The site on this shikimate kinase from Pantoea posed a mixed chemical problem. Aromatic and aliphatic side chains, mostly on helices, lay among lysines and arginines, so a binder had to cover greasy surface while accommodating the positive charges around it. The starting design was a 63-residue minibinder with two helices facing the site. All structures and outcomes here were predicted by computation, and none was tested by experiment.

Target: MKRTSDNRTMTKKYVFLFDGPIGVGKSSLGREVARRLNFGFIDGDDYSEPGPWLRSILKTSKKILFAGNHELEKFRCIIISYPLRYTNWFFYKKNFEKSGVDCRCIGLLADINNIRNRARKLSESEIQRSMVMLKQGYGSRMFSYMIVRTDKSGFEQTCQELMNALTEIVSNND

Starting binder: MNEERIRKLEKDLRLIEGELKEVDESLAKAGGDEDLIPILRDIREALKIARERIRRMIRRLRQ

The two are predicted to dock like this:
Amino acid sequence: MKRTSDNRTMTKKYVFLFDGPIGVGKSSLGREVARRLNFGFIDGDDYSEPGPWLRSILKTSKKILFAGNHELEKFRCIIISYPLRYTNWFFYKKNFEKSGVDCRCIGLLADINNIRNRARKLSESEIQRSMVMLKQGYGSRMFSYMIVRTDKSGFEQTCQELMNALTEIVSNND
Amino acid sequence: MNEERIRKLEKDLRLIEGELKEVDESLAKAGGDEDLIPILRDIREALKIARERIRRMIRRLRQ
């Protein structure tokens, strides 16, 4: 009976949380990388809840967790794009890992001038918010598994870098 | 001793302490969202653990 451990290869599931400031490419890179790898994709901004700051973040996080668990029924691996602070990171990490899902933060980082000059034109208020988010540590969290610059190479090359890194993570654990 | 390493850890410590204060304030309020209370308690414990781990790292680097 040499097959009792083979099921772990097909049942190990992954969540990759793409963190970073507004305009860094969380959603565009996350969606395209997920499409190329046949991973599920969730744009966390679709679940935003109004209200006092901490309640808003935690209610949003509950919706994202529910959507993520549903997506994991269809996909072995998913990418979720949403900015992370310690509060929602600990919520995701605990709840996904409780279900046996490997949960990792991928930090996405870019200089504000490069964000400003991208084809997607952000409003000045969005640029100011992005600057504040950079100063607040989004994209460069201590709990990030890796940090990827999105302003050193073109979109295609950055996608390939992310694809290679995520594939390596999944392959090494198989 | 690496001063840049200490500065980065002190930044993270301040972020954790600020988030811990927000959690404590949310838990102290009467009539809060009851389904968030167990979540907030779990997060508070995780934040406390992370805070102490970073404090130990800073102390070690300063010796």

Each candidate carried one mutation and was compared with the parent, the best design up to that point.

## Candidate 1: A46G

A46G: a worse binder, by prediction. In the binder's second helix, A46 had rested against the target's F90, which glycine scarcely reached. Binder K11 and D12 gained hydrogen bonds, but the salt bridge from binder D35 to target K62 was lost, along with some nearby packing. Removing the methyl group probably cost both ring contact and helix stability. The parent kept alanine.

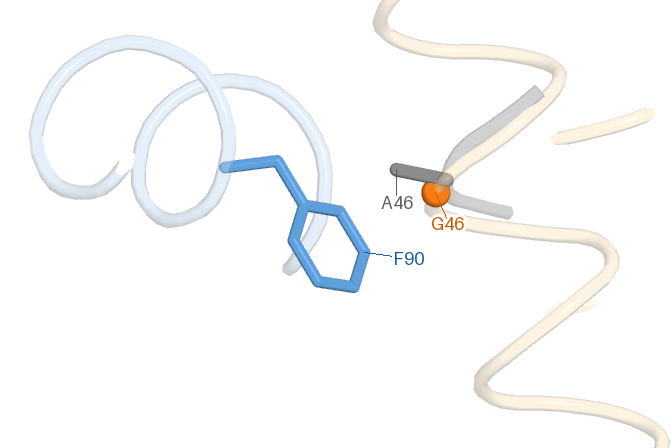
A46G beside target F90, with the old side chain in gray, the new one in orange and target residues in blue. The close-ups each come from a single predicted structure, whose polar contacts are dashed; only those that persist from model to model count as bonds in the text.

## Candidate 2: E19L

Bearing E19L, the binder was predicted to bind much less strongly. E19, in the first helix, had formed a salt bridge with target R85 and hydrogen bonds to the T87 side chain and the backbone of Y86 and T87. With leucine, no reliable bound arrangement emerged. A hydrocarbon cannot accept hydrogen bonds, which suggested that the carboxylate was an anchor. E19 stayed.

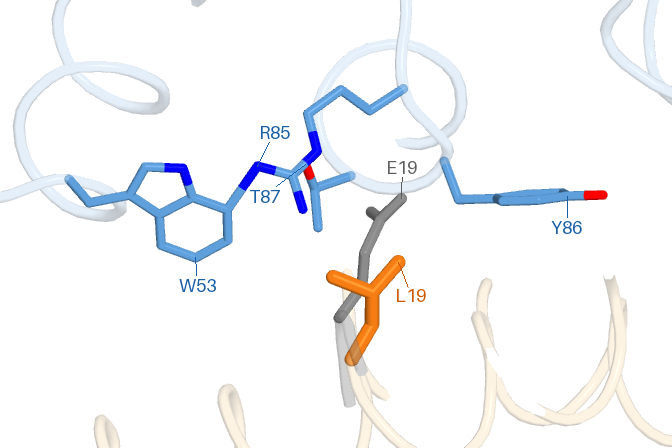
E19L with target W53, R85, Y86 and T87.

## Candidate 3: I16V

With I16V, predicted recognition of the target continued essentially unaltered. Valine lay against target Y86 from the first helix, as isoleucine had, and binder E19 picked up packing with target T87. The shorter branched side chain apparently covered the ring well enough, but was not adopted.

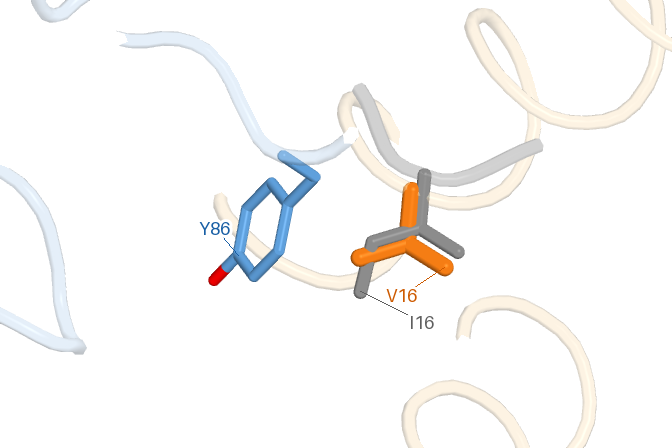
I16V next to target Y86.

## Candidate 4: I39L

What I39L did was lower the computed affinity. From the second helix, I39 had contacted target K62 and F91. Leucine kept F91 but exchanged K62 for L58, and binder D35 lost its salt bridge to K62. A new hydrogen bond from binder D12 to target Y86 did not compensate. Isoleucine, which was retained, may have been better shaped to hold the lysine near its acidic partner.

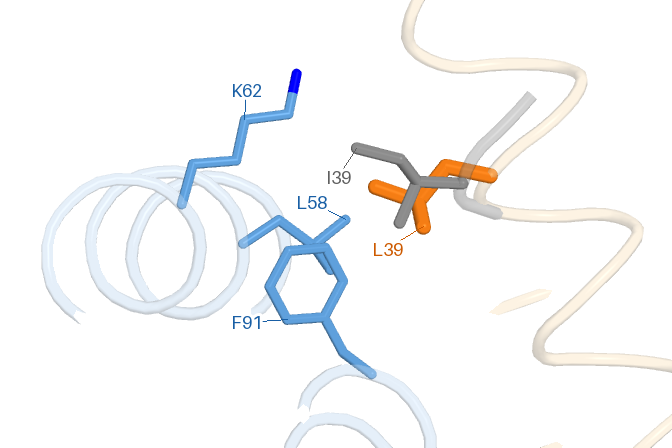
I39L among target L58, K62 and F91.

## Candidate 5: E22Y

E22Y: a far worse binder in the model. The first-helix glutamate had lain against target W53 and paired with R85. Tyrosine gave up that salt bridge, kept W53, and added packing and a backbone hydrogen bond with target L54, while binder L36 lost contact with target R55. Either the missing charge or the bulky ring could have been responsible. The mutation was dropped.

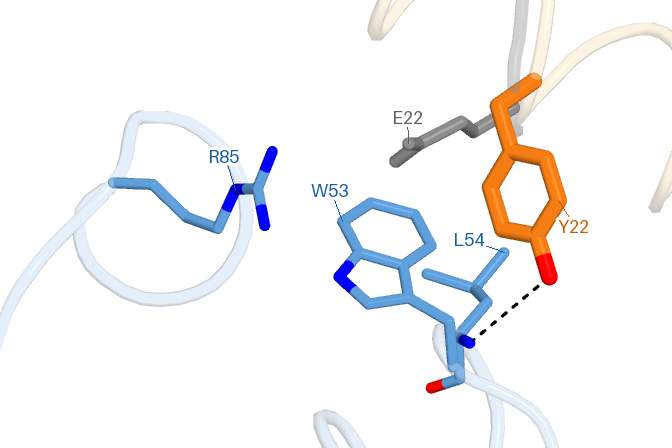
E22Y with target W53, L54 and R85.

## Candidate 6: A50L

Carrying A50L, the binder was expected to bind more strongly. Alanine in the second helix had reached only target F90, whereas leucine spanned Y86, F90 and M142. Binder L15 also gained contact with target Q136, and binder E19 with target T87. The larger nonpolar side chain seemed to fill spare room between the aromatic rings and the methionine. This candidate became the parent.

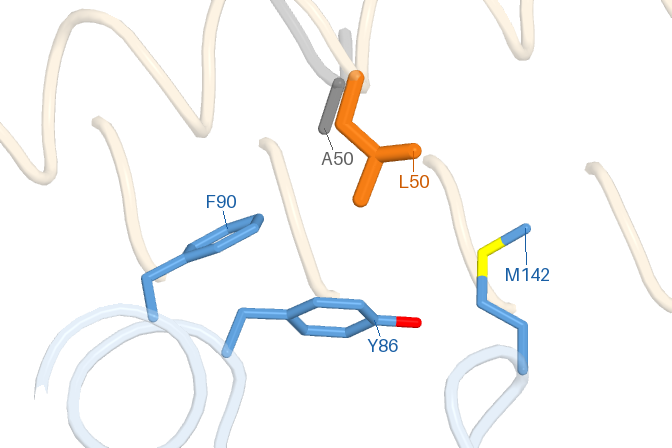
A50L with target Y86, F90 and M142.

## Candidate 7: E19W

When E19W was made, modelled recognition deteriorated sharply. The glutamate's salt bridge to target R85 and hydrogen bonds to the Y86 and T87 backbone gave way to a complex that could not be placed with confidence. Leucine had done the same, so the likely common cause was loss of the carboxylate, for which extra surface was no substitute. The parent was unchanged.

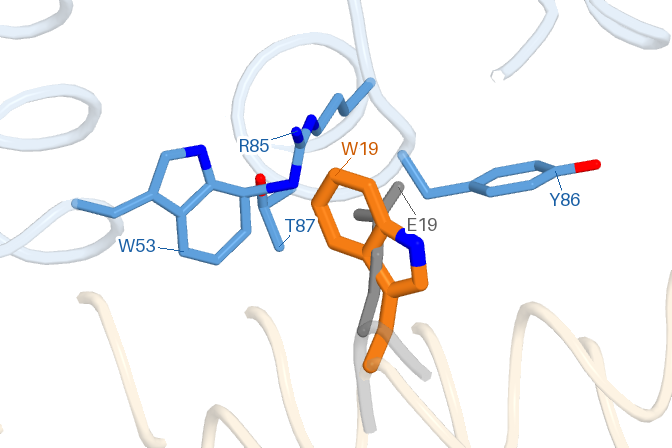
E19W with target W53, R85, Y86 and T87.

## Candidate 8: I16Y

The effect of I16Y was a large drop in predicted affinity. Tyrosine still touched target Y86, but binder E19 lost its packing on target T87, and the salt bridges from binder D33 and D35 to target K59 and K62 disappeared. Since valine had been tolerated, the ring was plausibly too large and shifted the whole binder. I16 remained.

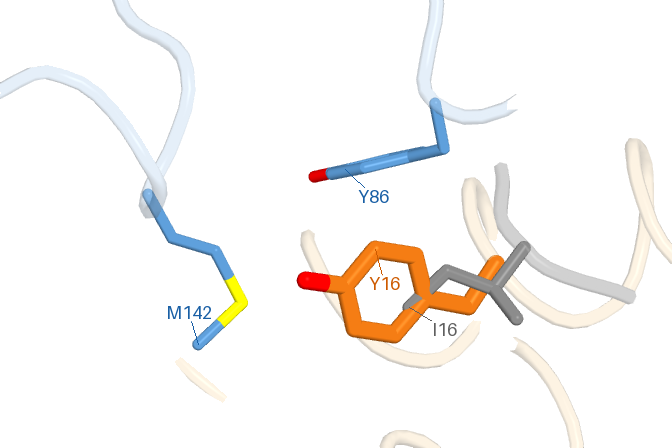
I16Y with target Y86 and M142.

## Candidate 9: L15I

L15I: no real change in computed binding. In the first helix, leucine had contacted target Q136, and isoleucine leaned on Y86 instead. One contact appeared to be worth about as much as the other, and the parent kept leucine.

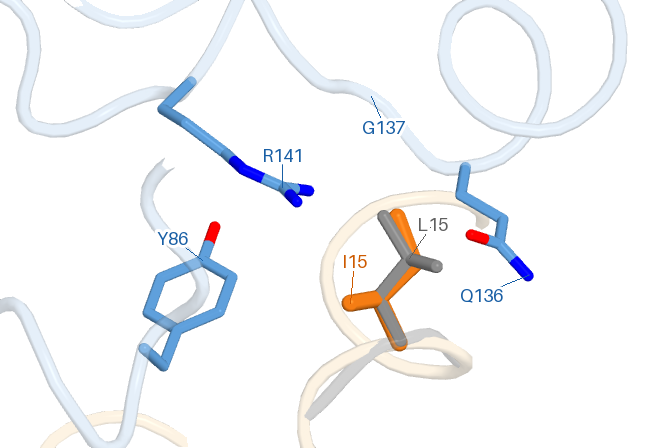
L15I with target Y86, Q136, G137 and R141.

## Candidate 10: D12T

With D12T in its first helix, the binder held the target with about the same predicted strength. Aspartate had sat against target M142, while threonine only grazed M142 and Y86. Binder L47 also lost contact with target Y86. Neither the charge nor these contacts seemed decisive, and the mutation was not kept.

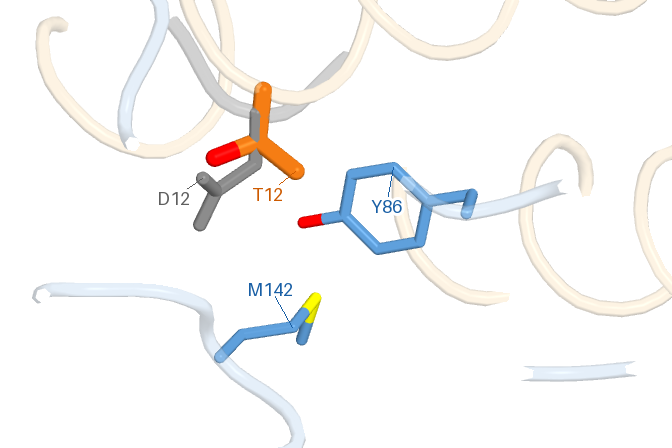
D12T near target Y86 and M142.

## Candidate 11: L40I

After L40I, recognition was expected to stay much as it was. Both isomers packed from the second helix against target L54 and L58, a natural match of aliphatic surfaces. Binder V23 gained contact with target L54, and binder S26 formed hydrogen bonds to target R55, but these additions brought no clear benefit. L40 stayed.

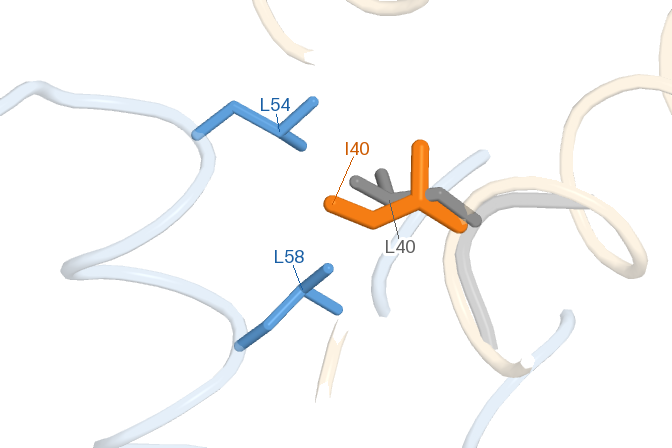
L40I against target L54 and L58.

## Candidate 12: L47Y

L47Y lowered the modelled affinity greatly. Leucine in the second helix had touched target Y86 and F90. Tyrosine kept both and added packing and hydrogen bonds with T87. However, binder E19 lost its packing on target R85 and its hydrogen bond to the Y86 backbone, and binder L15 left target Q136. The phenol probably intruded on the spot where E19 anchored. It was not carried forward.

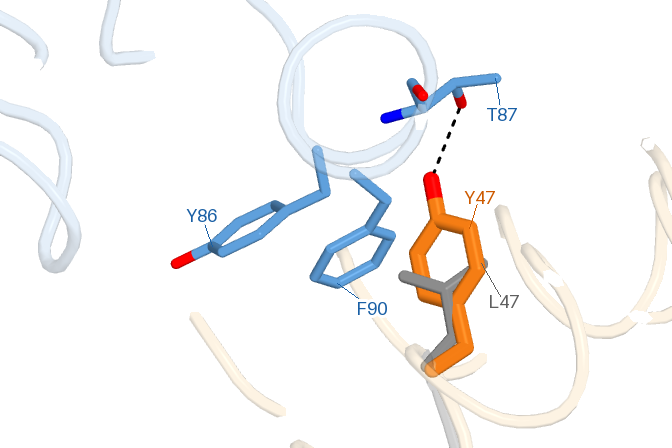
L47Y with target Y86, T87 and F90.

## Candidate 13: S26D

S26D: about the same binding, as predicted. Serine in the first helix had only brushed target L54, whereas aspartate contacted L54 and R55 and formed a salt bridge with the arginine. The cost of stripping water from the charges may have offset their attraction. The parent kept serine.

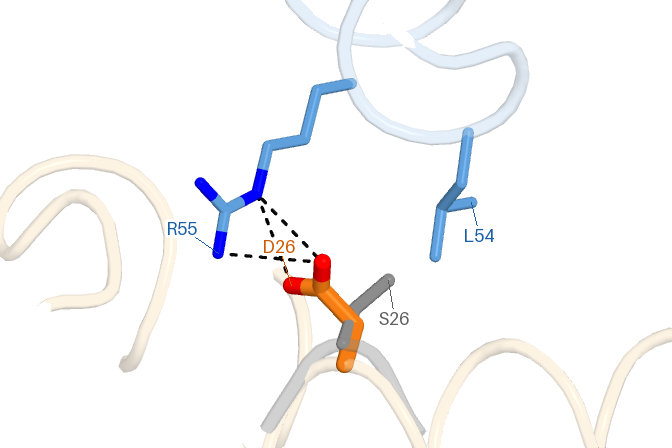
S26D with target L54 and R55.

## Candidate 14: L15F

Bearing L15F, the binder showed essentially unchanged computed affinity. Phenylalanine preserved leucine's contact with target Q136 and extended to Y86 and G137. Together with the isoleucine result, this suggested a permissive position where more contact earned little. The mutation was set aside.

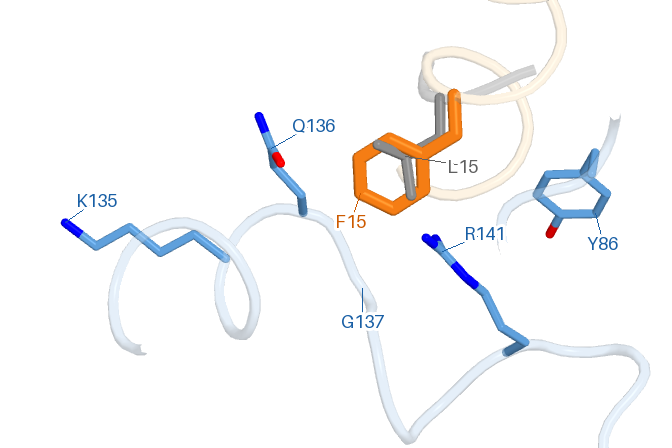
L15F with target Y86, K135, Q136, G137 and R141.

## Candidate 15: E22A

Once E22A was made, predicted recognition improved. Alanine kept the contact with target W53 but gave up the salt bridge to R85. Binder E19 also lost its salt bridge to R85, and binder L47 its contact with target Y86. In exchange, binder E19 packed against target W53, binder V23 against target L54, and binder D35 paired with target K59.

Alanine and tyrosine both removed the charge, so the setback with tyrosine now looked like a matter of bulk. A small side chain may have let the first helix settle closer. The result also implied that the hydrogen bonds of E19 mattered more than its ion pair. This candidate became the parent.

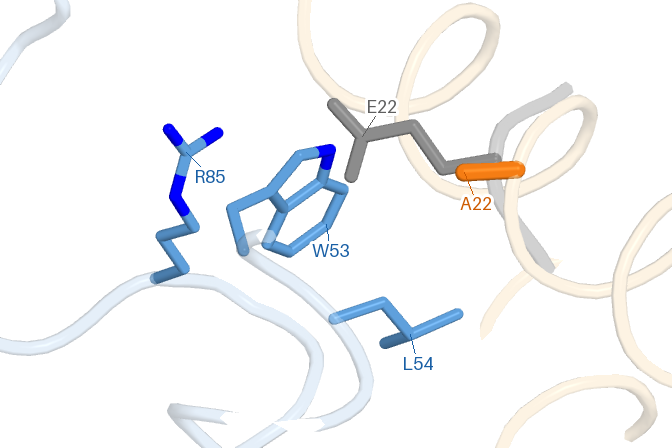
E22A with target W53, L54 and R85.

## Candidate 16: K8Y

What K8Y did was leave the expected affinity about level. Neither lysine nor tyrosine made a lasting contact with the target from this early position in the first helix, so the ring presumably had nothing to grip. K8 stayed.

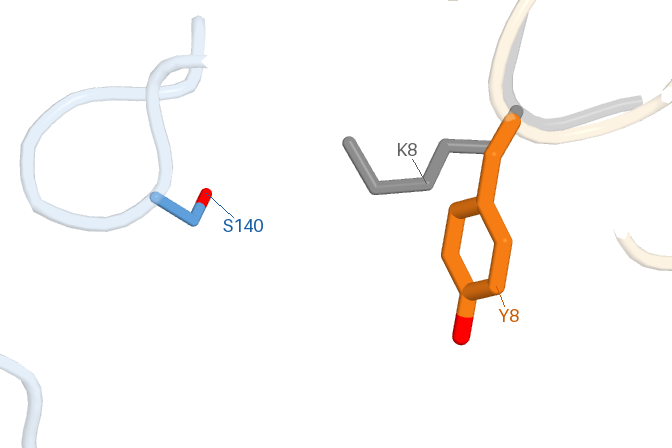
K8Y with target S140.

## Candidate 17: D12T

D12T, now on the parent carrying E22A: no appreciable change in predicted binding. This time threonine lay against target M142 just as aspartate did. The position again seemed indifferent to charge, and the parent was retained.

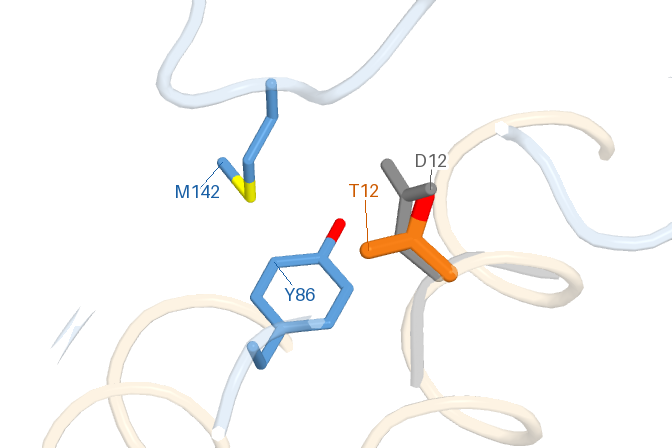
D12T on the newer parent, with target Y86 and M142.

## The final design and its interface

The best design was candidate 15, carrying A50L+E22A. It was predicted to bind better than the starting design, and its interface was modelled with confidence.

Final binder: MNEERIRKLEKDLRLIEGELKAVDESLAKAGGDEDLIPILRDIREALKILRERIRRMIRRLRQ

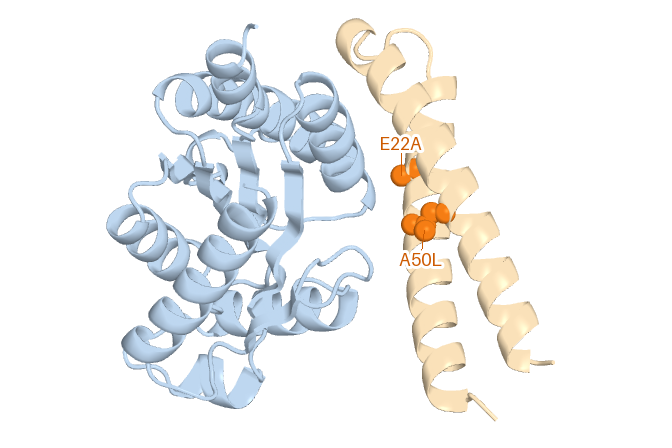
The whole final complex, with the target in pale blue, the binder in pale orange and the side chains that differ from the start as orange spheres.

The predictions favored a polar anchor within a closely fitted nonpolar face. The anchor was binder E19, hydrogen bonded to the backbone of target Y86 and T87. Around it, they favored leucine at binder position 50 to span target Y86, F90 and M142, alanine over glycine at 46, and a small alanine at 22 beside target W53. Medium aliphatic side chains suited positions 16, 40 and 47, and isoleucine was preferred to leucine at 39.

Binder D33, D35 and D42 met the target's R55, K59, K62 and K94 in the final model, although they were never varied and an extra salt bridge from position 26 gave no clear gain. Binder positions 8, 12 and 15 tolerated the changes tried. Above all, the predictions favored avoiding hydrophobic replacements for E19 and tyrosine at 16, 22 or 47, where a ring could keep or add local contacts while the interface suffered elsewhere.